# Nanobody mutations at the interface with sulfhydrogenase 1 subunit gamma

The target was the FAD-binding FR-type domain of sulfhydrogenase 1 subunit gamma from Pyrococcus furiosus.

Target sequence: YALHRVKVLKVYSLTETEKLFLFRFEDPELAEKWTFKPGQFVQLTIPGVGEVPISICSSPMRKGFFELCIRKAGRVTTVVHRLKPGDTVLVRGPYGNGFPV

Starting nanobody (both chains numbered sequentially): QVQLQESGGGLVQAGGSLRLSCAASGSVSSDDFMGWYRQAPGKQREFVAISSEYFIKYAGSVKGRFTISRDNAKNTVYLQMNSLEPEDTAVYYCNVRGIDGDYWGQGTQVTVSA

All structures and effects on binding described here were computed predictions, not measurements.

## CDR contacts with the target's strands and loops

Step 1 introduced K57N and I99E. The binder's Lys57 had formed a salt bridge with target Glu18, and its Ile99 had packed against target Arg62 and Phe65. The variant scored far below the starting design, which remained the reference. No reliable pose emerged; losing both a charge pair and a hydrophobic contact was a plausible cause.

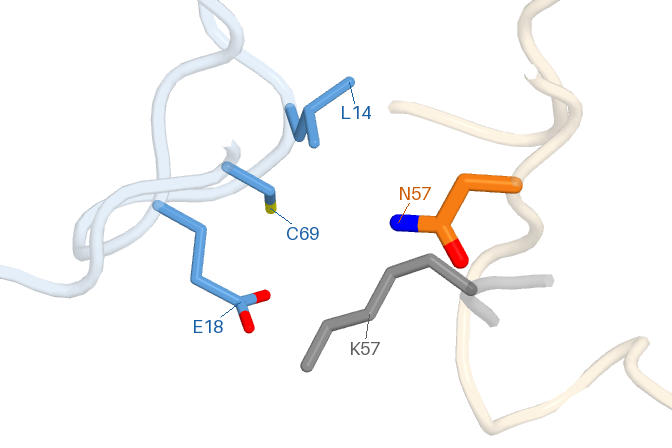
K57N near target Leu14, Glu18 and Cys69, with the old side chain gray, the new one orange and target residues blue. In every panel, a dashed line is a polar contact in that particular model; the text follows the consensus of the predictions, so the two can differ.

Step 2 paired F33Y with G101R. Binder Phe33 had rested on target Leu20, Cys57 and Glu67, while Gly101 grazed target Lys10. The pair scored about level with the reference and was not kept. Tyr33 retained the Leu20 and Glu67 contacts and hydrogen-bonded to the Cys57 backbone, suggesting that either ring fitted. Arg101 remained peripheral.

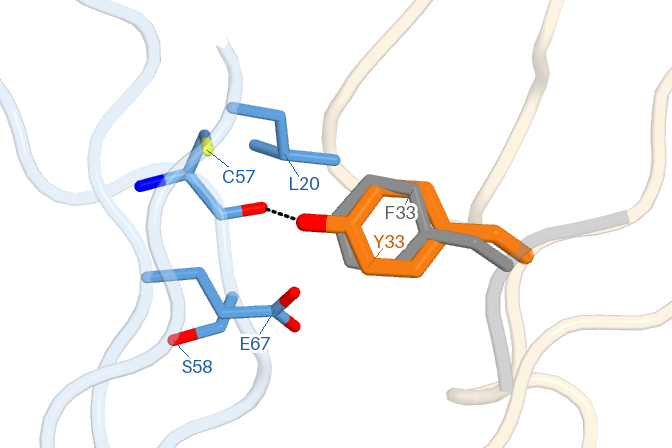
F33Y beside target Leu20, Cys57, Ser58 and Glu67.

In step 3, F55H replaced a ring lying against target Cys57 and Cys69, and K57R replaced the partner of target Glu18. Predicted binding weakened sharply, and the variant was dropped. Its placement was uncertain. Histidine may have been too polar for the cysteine patch, or arginine may have fitted poorly despite retaining the charge.

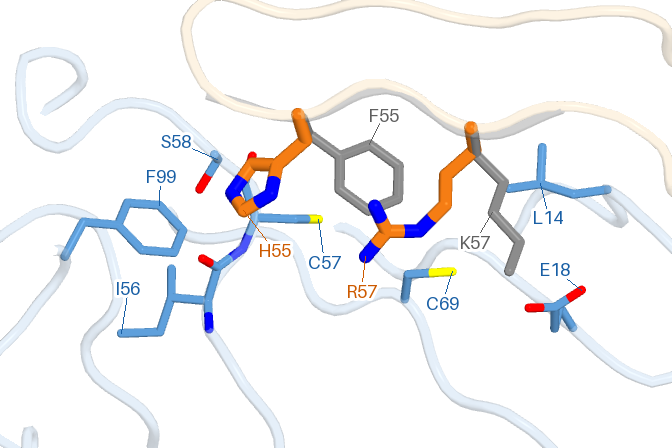
F55H and K57R laid onto the earlier pose, near target Leu14, Glu18, Cys57 and Cys69.

Step 4 combined S52L and D100E, at binder positions that had only brushed target Cys57 and Lys10, respectively. The variant scored above the reference and replaced it. Leu52 packed against target Ser58, while Glu100 stayed marginal. The larger side chain at 52 probably filled spare room, although neither mutation was tested alone.

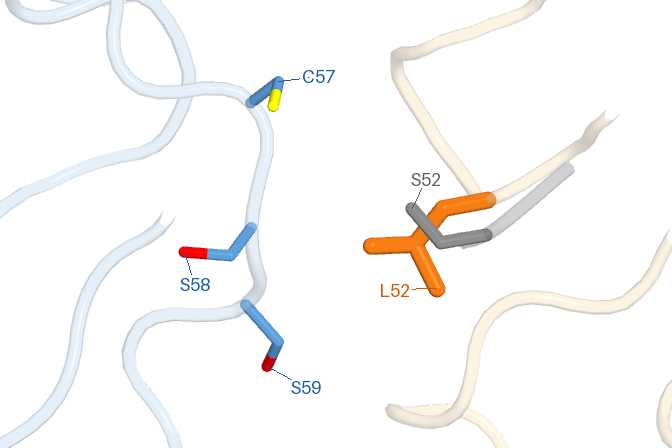
S52L beside target Cys57, Ser58 and Ser59.

Step 5 made S29W and F33R. Binder Ser29 had lain at the fringe of target Arg62, and Phe33 against target Leu20, Cys57 and Glu67. The design fell far below the reference, with no dependable pose, and was discarded. Arginine may have suited the partly hydrophobic patch poorly, or tryptophan may have crowded the edge.

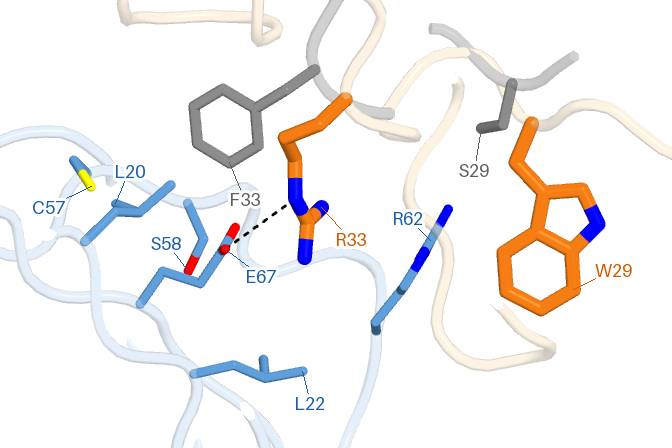
F33R and S29W with target Leu20, Cys57, Arg62 and Glu67.

## Charged and polar contacts

Step 6 applied D32E and K57S to binder residues that had formed salt bridges with target Arg62 and Glu18, respectively. The mutations were predicted to weaken binding greatly and were not retained. The complex could not be modelled confidently. Serine could not replace lysine's charge or reach, and the longer acid may have been misaligned.

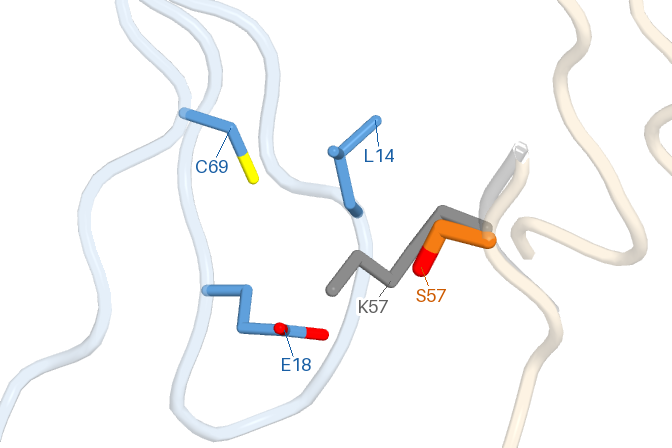
K57S near target Leu14, Glu18 and Cys69.

Step 7 tested S29D and D102I. Binder Ser29 had skimmed target Arg62, whereas Asp102 had packed against target Tyr12 and hydrogen-bonded to it. The variant scored far below the reference, which stood. No convincing pose was found. Isoleucine's side chain cannot form that hydrogen bond, a possible reason for the decline.

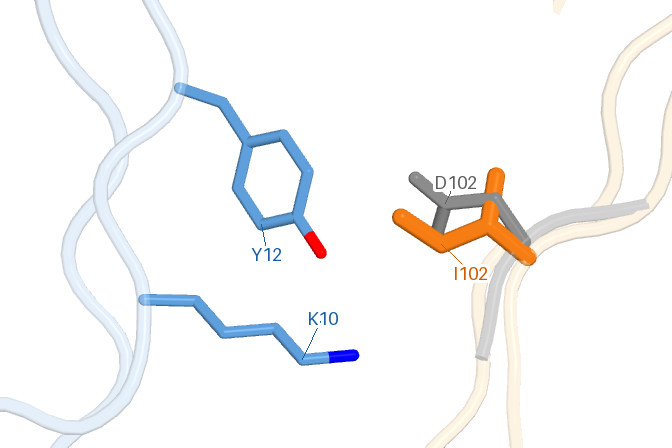
D102I laid onto the earlier pose, near target Lys10 and Tyr12.

Step 8 brought Y58P and R97G. Binder Tyr58 had made slight contact with target Thr15; Arg97 had lain on target Tyr12 and Leu20 and paired with Glu67. Predicted binding was much weaker, and the pair was rejected. The pose was unresolved. Glycine removed a packing side chain, and proline could have distorted the binder's backbone.

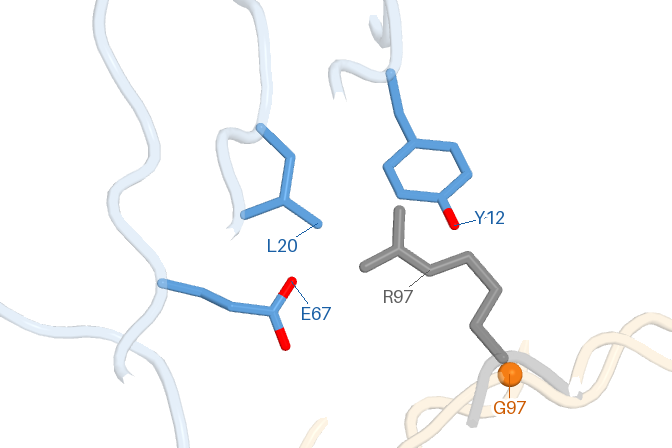
R97G laid onto the earlier pose, near target Tyr12, Leu20 and Glu67.

Step 9 joined L52I, at the contact with target Ser58, to R97Y, at the contact with target Tyr12, Leu20 and Glu67. The result scored below the reference and was set aside. Ile52 only grazed target residues 57 to 59. Tyr97 packed on target Lys10, Tyr12 and Leu20 without the salt bridge. Binder Tyr37 and Asn95 gained contacts with target Tyr12, but binder Asp102 lost its hydrogen bond there. Looser packing at 52 or rearrangement around the bulky ring may have been responsible.

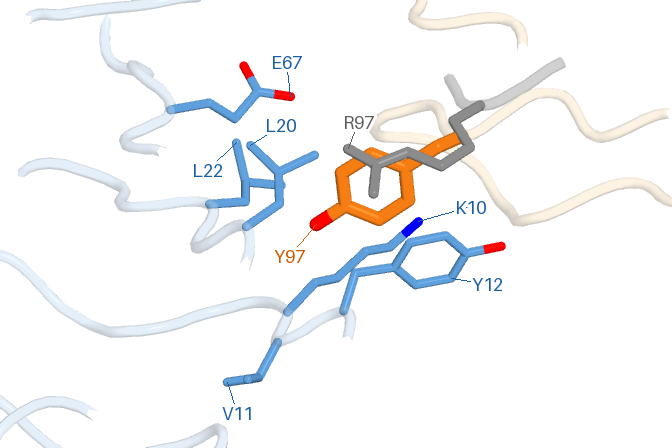
R97Y among target Lys10, Tyr12, Leu20 and Glu67.

## The surface around target residues 57 to 62

Step 10 introduced D31I and F33N. Binder Asp31 had hydrogen-bonded to target Ser59 and touched Met61 and Arg62; Phe33 had covered target Leu20, Cys57 and Glu67. The pair was predicted to weaken binding and was not adopted. Ile31 barely reached Arg62, and Asn33 offered only a hydrogen bond to Glu67. Binder Leu52 moved from target Ser58 to Leu20, and binder Asp32 approached the like-charged Glu67. Lost packing and repulsion probably contributed.

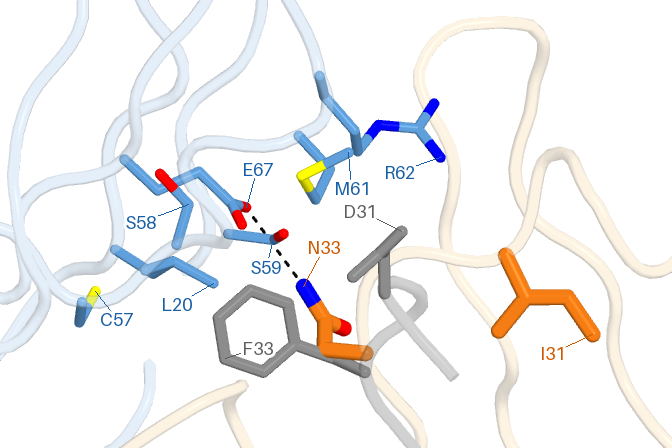
F33N and D31I with target Leu20, Cys57, Ser59, Arg62 and Glu67.

Step 11 made Y54W and K57Y. Binder Tyr54 had packed on target Pro38 and Phe99, and Lys57 had paired with target Glu18. The variant scored far below the reference and was abandoned. Trp54 added contacts with target Ser59 and Pro60, and Tyr57 hydrogen-bonded to Glu18, but binder Phe47 left target Thr15. Extra packing apparently could not offset the missing salt bridge.

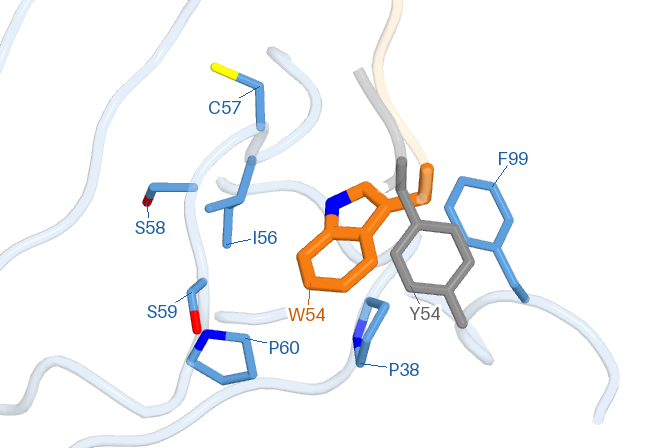
Y54W near target Pro38, Ser59, Pro60 and Phe99.

In step 12, Y54G and F55L removed the rings that had met target Pro38 and Phe99, and target Cys57 and Cys69, respectively. Modelled binding weakened, so the reference was unchanged. The binder adopted a different pose, with Gly54 making no consistent contact and Leu55 lying on target Pro28. The rings had probably helped fix its orientation.

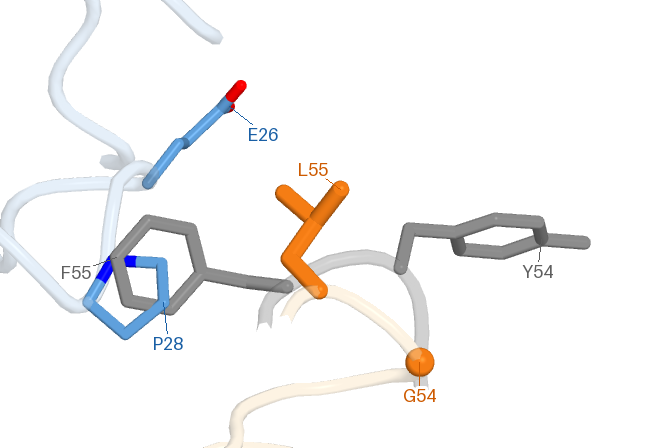
F55L and Y54G near target Glu26 and Pro28, with the old binder laid onto the new pose.

Step 13 combined F55N, at the target's cysteine patch, with G98S, where the binder had lightly touched target Lys10. It scored far below the reference and was not carried forward. In a shifted pose, Asn55 met target Pro28 and the Glu26 backbone, and Ser98 brushed target Arg62 and Phe65. Binder Asp31, Phe33 and Phe47 each lost a contact, consistent with Phe55 having been an anchor.

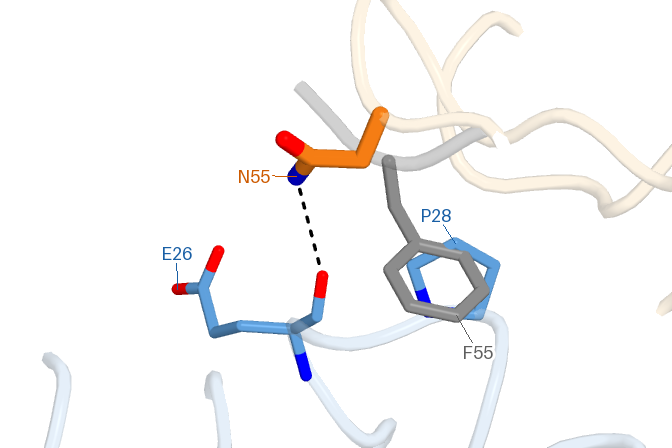
F55N near target Glu26 and Pro28, with the old binder laid onto the new pose.

## Contacts near target Lys10, Tyr12 and Ser59

Step 14 tested R97L and G98R. Binder Arg97 had contacted target Tyr12, Leu20 and Glu67, while Gly98 had skirted target Lys10. The pair was predicted to strengthen binding and became the reference. Leu97 packed on Tyr12, and Arg98 formed a backbone hydrogen bond with Lys10. The Glu67 salt bridge was therefore dispensable in this combination. The loop may have seated better, but the contacts did not fully explain the gain.

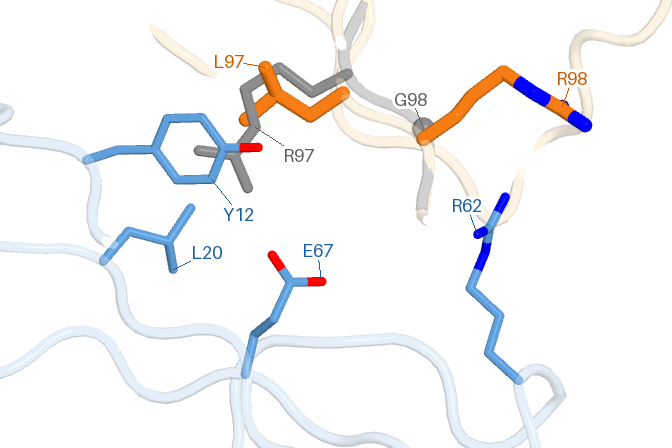
R97L and G98R with target Tyr12, Leu20, Arg62 and Glu67.

Step 15 made D31E and E100Q. Binder Asp31 had hydrogen-bonded to target Ser59 and, through a backbone bond, Arg62, also packing on Met61; Glu100 had hardly touched target Lys10. The variant scored below the reference and was dropped. Glu31 touched all three residues without either hydrogen bond, Gln100 stayed peripheral, and binder Ile99 lost target Leu22. The longer side chain at 31 may have disturbed the fit.

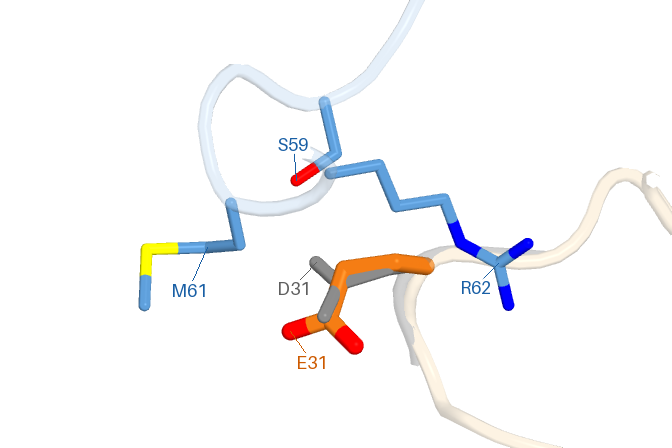
D31E beside target Ser59, Met61 and Arg62.

Step 16 paired D31T, at the same contact with target Ser59, Met61 and Arg62, with G101K, on the margin of target Lys10. Predicted binding was essentially unchanged, and the reference was retained. Thr31 packed on all three residues without the hydrogen bonds, and Lys101 remained marginal. A compact polar side chain at 31 therefore seemed sufficient.

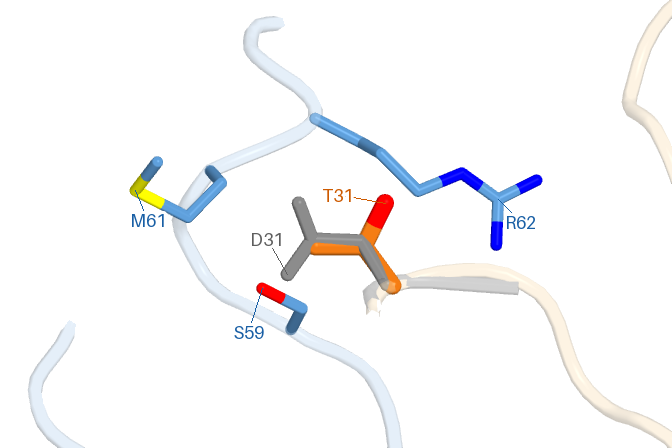
D31T beside target Ser59, Met61 and Arg62.

## What the predictions favored

The best design came from step 14 and carried S52L, R97L, G98R and D100E. It scored far above the start, with a moderately confident predicted interface.

Final sequence: QVQLQESGGGLVQAGGSLRLSCAASGSVSSDDFMGWYRQAPGKQREFVAISLEYFIKYAGSVKGRFTISRDNAKNTVYLQMNSLEPEDTAVYYCNVLRIEGDYWGQGTQVTVSA

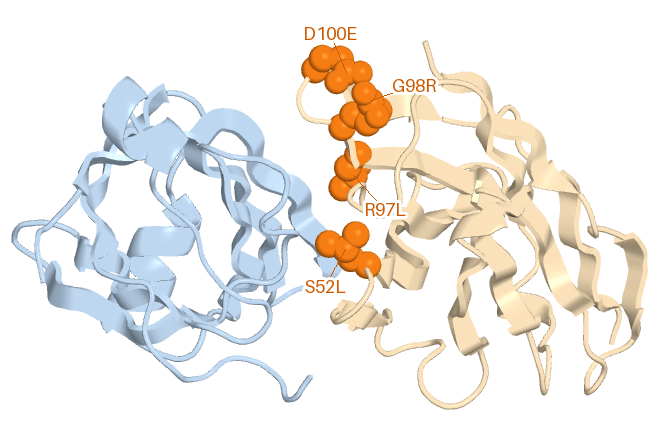
The final complex, with the target pale blue, the binder pale orange and side chains differing from the start as orange spheres.

Because mutations came in pairs, preferences at single positions remained inferences. The predictions favored aromatic binder residues at three sites: Phe or Tyr at 33 over target Leu20 and Cys57, Tyr54 against target Pro38 and Phe99, and Phe55 on the target's cysteines. They also favored binder Lys57 opposite target Glu18; every variant replacing it scored far lower, even with arginine.

Binder Leu52 suited target Ser58, and a small polar residue at 31 suited target Ser59. In CDR3, the favored arrangement placed Leu97 on target Tyr12, Arg98 at target Lys10, Ile99 against target Leu22 and Phe65, and Asp102 between target Lys10 and Tyr12. Binder position 101 tolerated basic residues without predicted benefit. The predictions argued against removing the aromatic rings, replacing Lys57, or putting hydrophobic side chains in place of Asp31 and Asp102.